Redesigning a nanobody against phosphoribosyl-AMP cyclohydrolase

The target is phosphoribosyl-AMP cyclohydrolase from Candidatus Vidania fulgoroideae, possibly just one domain of it: MILRKFFWKKKIIPCIIKNNGRVIMQAWINKYCFFKTIYYNIIHFWSRSRKKIWIKGSTSLNFQIVKSISIDCDNDTFLINVKQINNICCHFIKKSCFNEIYKKNN

The starting binder is a 117-residue nanobody: EVQLVESGGGLVQPGGSLRLSCAASGGAISSSNMGWFRQAPGKEREFVAAIIPRNGYTAYADSVKGRFTISADNSKNTAYLQMNSLKPEDTAVYYCAKKRSPDALDWGQGTLVTVSS

Modelled complex:
């Protein structure tokens, strides 16, 4: 795994979170958060607005457990497969934090 | 179903320390995630700290990081919250909680911590 050379030129890297084959959210991760994520197998995000680590699921004690981490072909976006047992994403009863706003029909 | 009993609350001066205990019965403390929450008068209950006993992972709210330490002793079936450098803003009823299912927590009855001169 090439952890230190390519990924951290940008200081923070966007990550796409997938659970059970479904993209559920997008967030950001810095080098320190990545180390904690790998070490504990629990996702640690970087809050750009608060400039602090945040961990999803603390209020329900349902943390996002890492199953795999992938990088895109340009080495600038992580795809992270997780297990999360609680209700869906984002504090709402939804399958994903993403809503369809356009669909092309023929 | 796990029963949780908190103890160790009390009156303490600013800058002081307290150690809260959460004794579990009806199940092993190590069987699922545990945490501490608190509720000040007129405010919503907020997350304080959590532990995953299997791997020792701990997490803290920003307001308590560096001052509070969560731990668990499996032989005594008890979780702890060591609270150092206490501030008046830490005054609250402290609850321990243990994950029962994906959608539910088991709660203790709470212990009052008052930080005042």
């Amino acid at each position: 795994m090439i952890l230190r050379k390519f990924f951290w030129k940008k200081k923070i890297i966007p990550c796409i979170i997938k659970n059970n084959g479904r993209v559920i959210m997008q967030a950001w991760i810095n080098k320190y958060c990545f180390f904690k994520t790998i070490y504990y197998n629990i996702i640690h995000f970087w809050s750009r607005s608060r400039k602090k680590i945040w961990i999803k699921g603390s209020t329900s004690l349902n943390f996002q457990i890492v199953k795999s981490i992938s990088i895109d072909c340009d080495n600038d976006t992580f795809l992270i497969n997780v297990k999360q047992i609680n209700n869906i994403c984002c504090h709402f009863i939804k399958k994903s934090c993403f809503n369809e706003i356009y669909k092309k029909n023929n | 179903e796990v029963q949780l009993v908190e103890s160790g609350g009390g009156l303490v001066q600013p800058g002081g320390s307290l150690r809260l205990s959460c004794a579990a019965s009806g199940g092993a403390i190590s069987s699922s995630n545990m945490g501490w929450f608190r509720q000040a008068p007129g405010k919503e209950r907020e997350f304080v700290a959590a532990i995953i006993p299997r791997n020792g992972y701990t997490a803290y709210a920003d307001s308590v990081k560096g001052r509070f330490t969560i731990s668990a002793d499996n032989s005594k079936n008890t979780a702890y919250l060591q609270m150092n450098s206490l501030k008046p803003e830490d005054t609250a009823v402290y609850y321990c909680a243990k994950k029962r299912s994906p959608d539910a927590l088991d709660w203790g009855q709470g212990t009052l911590v008052t930080v005042s001169s």

Numbering runs sequentially along each chain, without an antibody scheme. The site centers on the target's Ser58–Phe63 loop, where hydrophobic Leu61 and Phe63 sit among polar groups. It is flanked by the target's Tyr40, Ile42, Ile65 and Ile85. The nanobody meets it with all three CDR loops and part of its framework.

All structures and outcomes here are computed predictions, judged at the interface, and none is measured. Each candidate makes replacements in the best design so far and is compared with it.

1. Q: Binder Asn33 in CDR1 hydrogen-bonds to the backbone of target Leu61, and Ile52 in CDR2 rests on target Ile42 and Phe63. What do N33S and I52V do? A: The candidate is a poorer predicted binder, with no reliable pose. Both side chains get shorter, so they may no longer reach their partners.

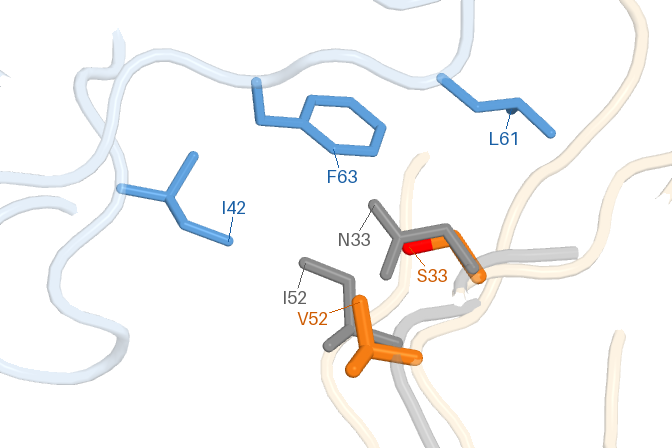
N33S and I52V overlaid on the earlier pose near target Ile42, Leu61 and Phe63, with old side chains gray, new ones orange and target residues blue. Dashes in these pictures mark polar contacts in a single prediction; the text goes by what most predictions agree on, which may be fewer bonds.

2. Q: What about I52V, at that same Ile42 and Phe63 contact, with A97L in CDR3, where alanine only grazes target Leu61? A: This is inferior by the score, and its placement is uncertain. Valine recurs in both setbacks, suggesting that position 52 needs more bulk, but it is never tested alone.

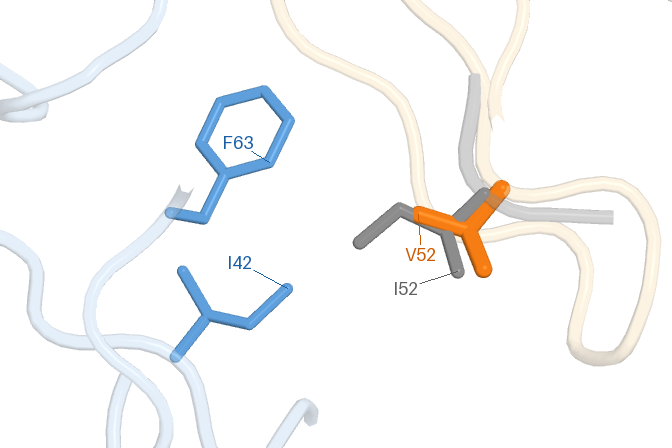
I52V overlaid on the earlier pose, beside target Ile42 and Phe63.

3. Q: In CDR3, Lys99 and the Pro102 backbone hydrogen-bond to target Asn62, Pro102 touches target Ile85, and Ala104 has no steady partner. How do K99P, P102E and A104D fare? A: They give a poorer predicted binder that the modelling cannot dock with confidence. Proline cannot donate a hydrogen bond, and moving it along the loop may change the loop's shape.

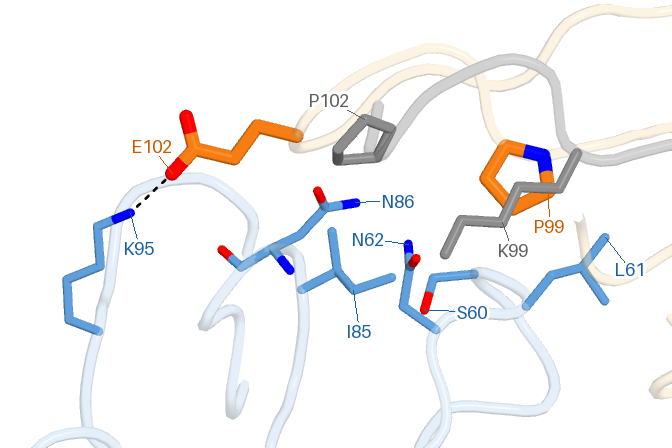
P102E and K99P, with target Ser60, Leu61, Asn62, Ile85 and Asn86.

4. Q: Binder Lys99 bonds to and lies against target Asn62, while Ser101 makes no lasting contact. What follows from K99Q and S101G? A: The candidate is far superior by the score, and both replacements carry forward. Gln99 keeps the Asn62 bond, adds hydrogen bonds to the backbone of target Ser60 and Leu61, and leans on Leu61. An amide can both donate and accept, which probably suits this exposed backbone. Gly101 has no steady partner but may help the loop bend.

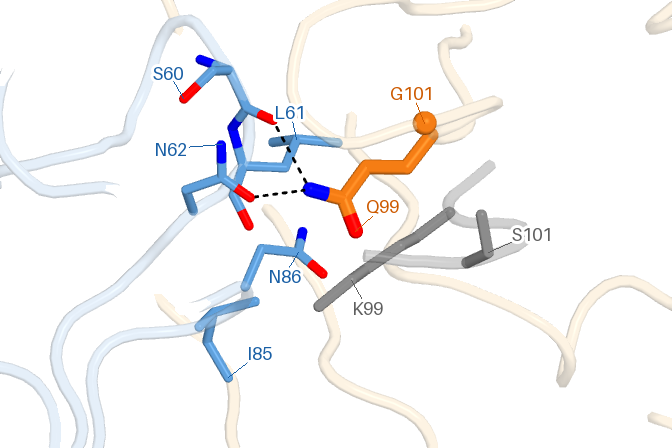
K99Q and S101G, with target Ser60, Leu61, Asn62, Ile85 and Asn86.

5. Q: Binder Met34 and Ala97 brush target Leu61, and Leu105 sits against it. What is the effect of M34A, A97L and L105I? A: The result is a much poorer predicted binder, without a dependable pose. Reshaping three residues around Leu61 may spoil its seat or disturb the nanobody's own core.

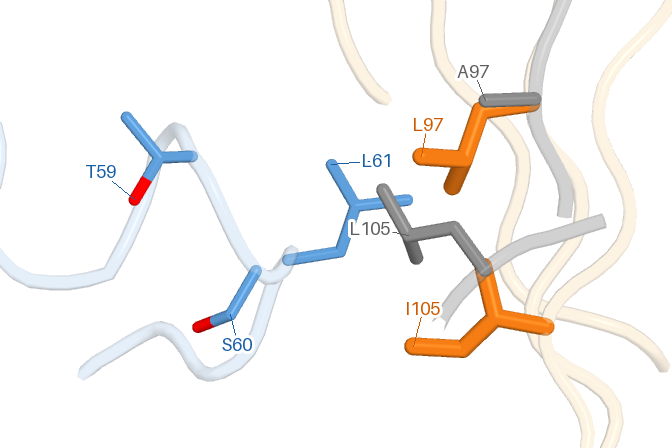
L105I and A97L overlaid on the earlier pose, near target Thr59, Ser60 and Leu61.

6. Q: Binder Met34 grazes target Leu61, while Pro102 bonds through its backbone to target Asn62 and now touches Asn86 and Ile88. What do M34I and P102T bring? A: By the score, the pair is far inferior. Ile34 still only grazes Leu61, and Thr102 keeps just the Asn86 contact. Losing the Asn62 bond and Ile88 contact could explain it, as could altered packing within the nanobody.

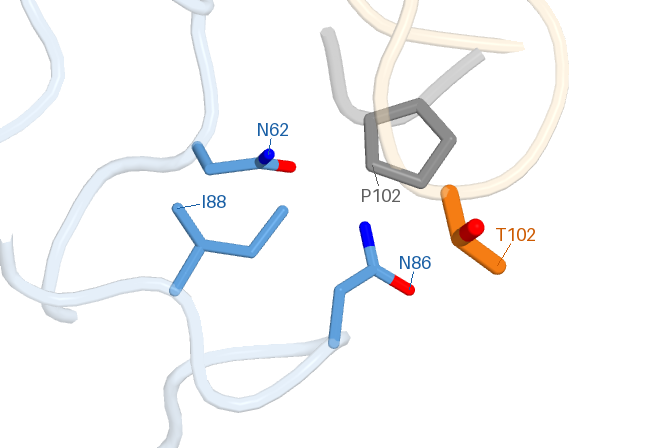
P102T, with target Asn62, Asn86 and Ile88.

7. Q: Binder Tyr57 covers target Asn41, Ile42 and Ile65, Ala59 skims Ile42, Ile55 and Phe63, and Gln99 bonds along Ser60–Asn62. How do Y57T, A59M and Q99W perform? A: They make a far poorer predicted binder, and no trustworthy complex emerges. Tryptophan probably cannot reproduce glutamine's bonds, while methionine may crowd a close fit and threonine may leave a gap.

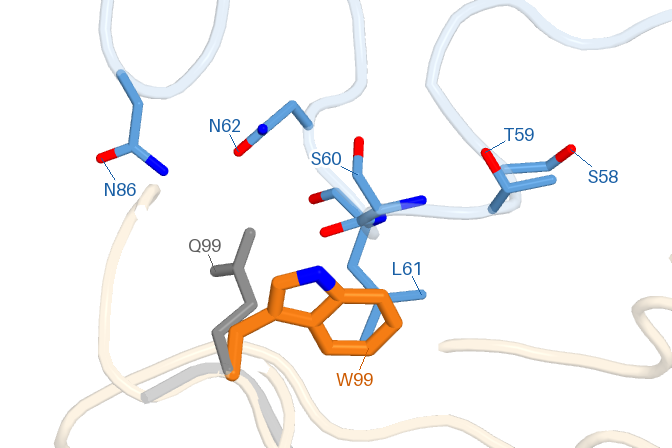
Q99W overlaid on the earlier pose, near target Ser58–Asn62 and Asn86.

8. Q: In CDR2, Asn55 hardly reaches target Ile65, and Tyr57 lies on target Asn41, Ile42 and Ile65. What happens with N55Y and Y57L? A: This is a better predicted binder, and both replacements stay. Tyr55 spans target Ile65 and Ile85, while Leu57 keeps all three of its predecessor's partners. Covering two isoleucines with a ring is a plausible source of the gain, though neither replacement is tested alone.

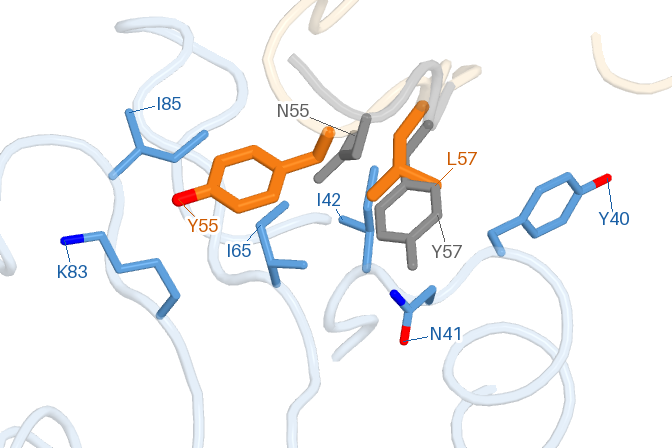
Y57L and N55Y, with target Tyr40, Asn41, Ile42, Ile65, Lys83 and Ile85.

9. Q: Binder Tyr55 covers target Ile65 and Ile85, Gln99 bonds along Ser60–Asn62, and Pro102 meets Asn62, Asn86 and Ile88. Where do Y55G, Q99P and P102S lead? A: The candidate is inferior by the score. Gly55 has no steady contact, Pro99 only touches Leu61, and Ser102 holds Asn62 and Ile88 but loses Asn86. Lost hydrophobic cover and lost hydrogen bonds probably both count.

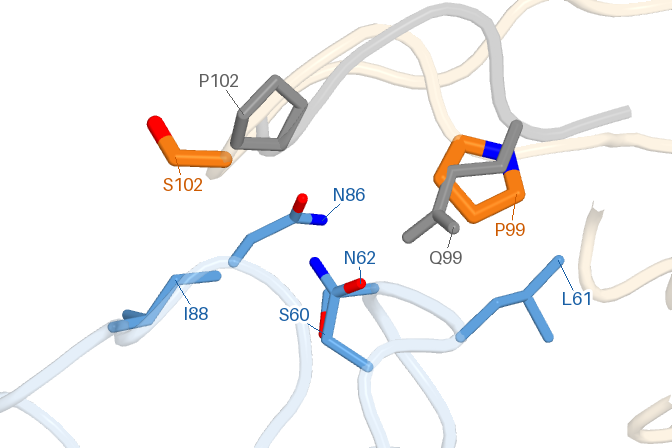
Q99P and P102S, with target Ser60, Leu61, Asn62, Asn86 and Ile88.

10. Q: Binder Tyr55 rests on target Ile65 and Ile85, and Asp103 on target Ile93. What comes of Y55F and D103G? A: Predicted binding is about the same, so neither is adopted. Phe55 keeps both isoleucines and adds target Lys83, while Gly103 lets go of Ile93. Unless the effects cancel, the tyrosine hydroxyl and the aspartate contribute little.

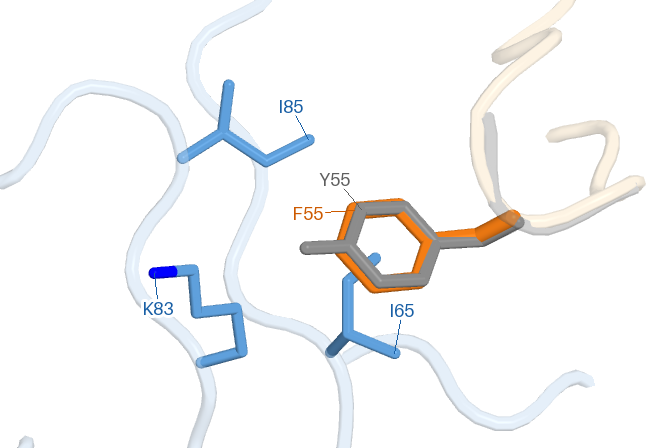
Y55F, with target Ile65, Lys83 and Ile85.

11. Q: Binder Leu57 contacts target Asn41, Ile42 and Ile65, and Gln99 bonds along Ser60–Asn62. What is the verdict on L57Y and Q99A? A: A much poorer predicted binder results. Tyr57 misses Ile42, and Ala99 merely skims Ser60 and Leu61. Earlier designs accommodate tyrosine at 57, so the missing glutamine bonds are the likelier cause.

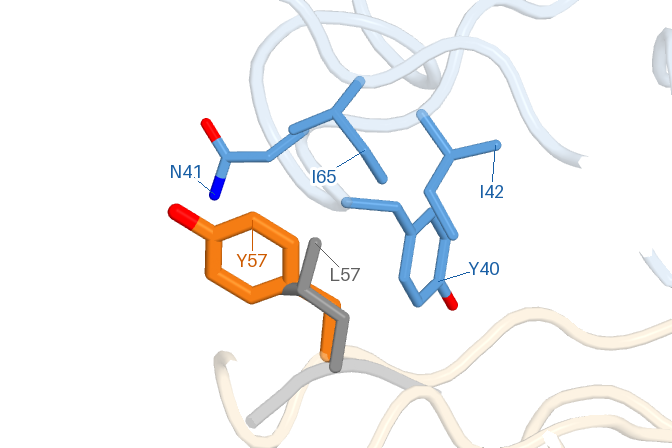
L57Y, with target Tyr40, Asn41, Ile42 and Ile65.

12. Q: How do Y55S and Q99N compare, replacing the ring on target Ile65 and Ile85 and the amide on target Ser60–Asn62? A: They are far inferior by the score. Ser55 finds no steady partner. Asn99 bonds to target Ser60, Asn62 and Asn86, but no longer to the Leu61 backbone. The shorter amide may fit less well, though the missing ring could equally be responsible.

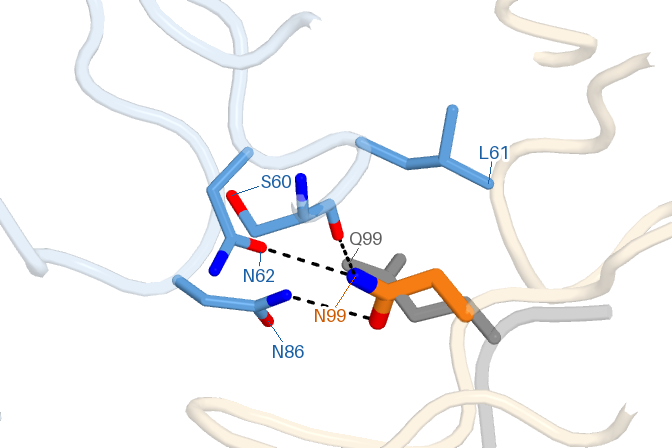
Q99N, with target Ser60, Leu61, Asn62 and Asn86.

13. Q: Binder Ile52 touches target Ile42 and Phe63, Tyr55 touches Ile65 and Ile85, and Pro102 meets Asn62, Asn86 and Ile88. What do I52L, Y55F and P102Y change? A: The candidate is level by the score and is set aside. Leu52 trades Ile42 for Ile65, Phe55 adds target Lys83, and Tyr102 adds target Ile93 while keeping proline's contacts. The main interactions seem preserved, and the extra ones bring no net gain.

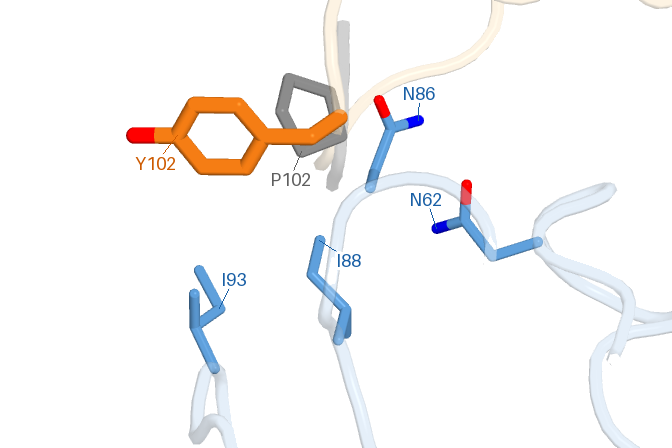
P102Y, with target Asn62, Asn86, Ile88 and Ile93.

14. Q: With binder Tyr55 on target Ile65 and Ile85, and Gln99 bonded to Ser60–Asn62, what do Y55I and Q99P yield? A: They yield a far poorer predicted binder whose position stays unresolved. Isoleucine is still hydrophobic, but proline cannot form glutamine's bonds, which probably contributes.

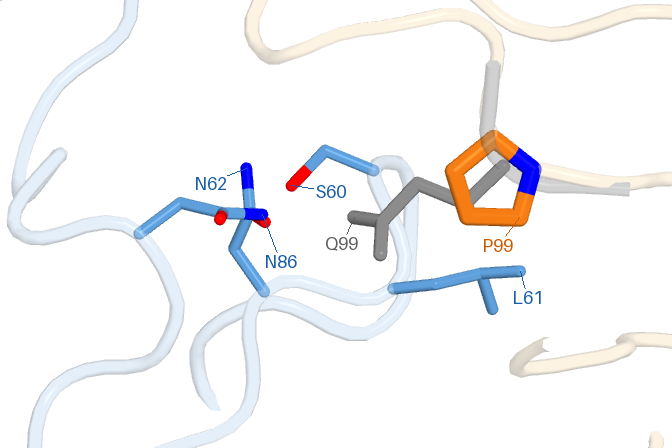
Q99P overlaid on the earlier pose, near target Ser60, Leu61, Asn62 and Asn86.

15. Q: Binder Gln99 bonds along target Ser60–Asn62, and Leu105 presses on Ser60 and Leu61. What about Q99V with L105S? A: The score marks this as far inferior, and no convincing pose appears. Valine has no polar side-chain group and serine offers little hydrophobic surface, so both kinds of grip on the loop probably weaken.

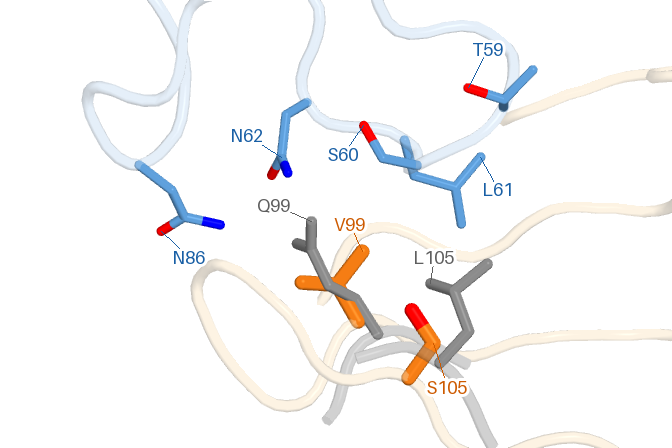
Q99V and L105S, with target Thr59–Asn62 and Asn86.

16. Q: Binder Ile52 lies on target Ile42 and Phe63, Thr58 grazes Ile42, and Asp103 touches Ile93. How do I52L, T58Y and D103K fare? A: Together they make a better predicted binder, and all three carry forward. Leu52 contacts Phe63 and Ile85, Tyr58 brushes target Tyr40 and Ile42, and Lys103 stays on Ile93. Binder Tyr60 also regains contact with Tyr40. These small shifts do not clearly explain the gain, and I52L also appears in the unchanged result of candidate 13.

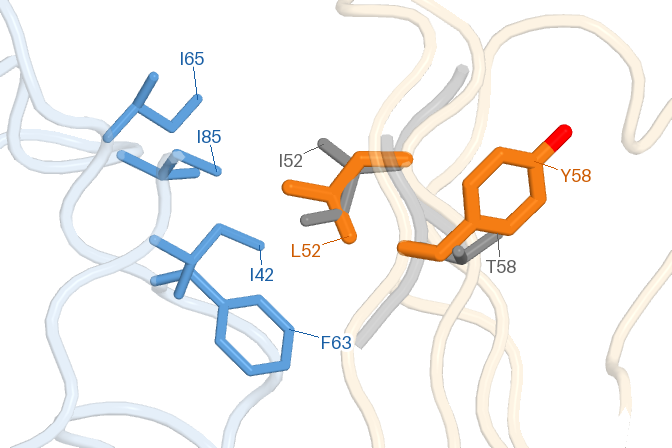
I52L and T58Y, with target Ile42, Phe63, Ile65 and Ile85.

17. Q: Binder Asn33 bonds to and touches target Leu61, Leu52 meets Phe63 and Ile85, and Pro102 meets Asn62, Asn86 and Ile88. What do N33G, L52I and P102Y do? A: The candidate is inferior by the score. Gly33 loses the hydrogen bond, Ile52 keeps only Phe63, and Tyr102 retains proline's partners. The losses at 33 and 52 are the likelier causes.

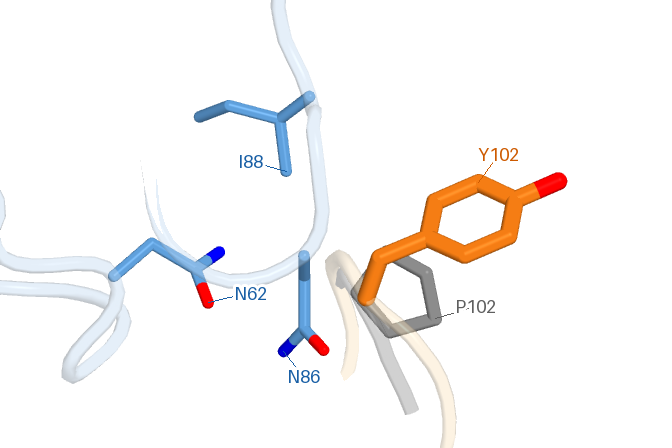
P102Y, with target Asn62, Asn86 and Ile88.

The overall best is candidate 16, a far better predicted binder than the start, with a confidently modelled interface. It carries I52L, N55Y, Y57L, T58Y, K99Q, S101G and D103K: EVQLVESGGGLVQPGGSLRLSCAASGGAISSSNMGWFRQAPGKEREFVAAILPRYGLYAYADSVKGRFTISADNSKNTAYLQMNSLKPEDTAVYYCAKQRGPKALDWGQGTLVTVSS

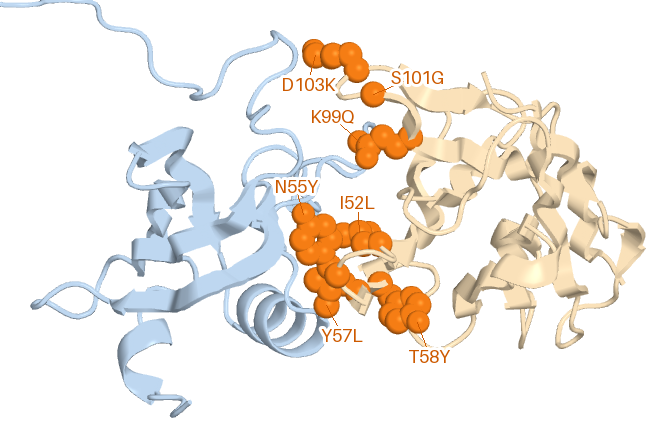
The final complex, with the target pale blue, the binder pale orange and side chains that differ from the start as orange spheres.

So what does this target want? The predictions favor hydrogen bonds along its Ser60–Asn62 stretch, supplied by binder Gln99, Asn33 and the backbone at 102, where proline serves and tyrosine seems tolerated. They also favor hydrophobic cover: binder Phe37 and Leu105 on target Leu61, and binder Phe47, Ala50 and Leu52 on target Phe63. In CDR2, they favor an aromatic ring at 55 over target Ile65 and Ile85, with Leu57 on target Ile42. At the edge, framework Asp62 forms a salt bridge with target Lys36, though it is never varied.

The predictions disfavor giving up Gln99, shrinking 33, 52, 55 or 105, and putting leucine at 97. Because the replacements always come in groups, these are patterns across candidates, and no single residue's effect is proven.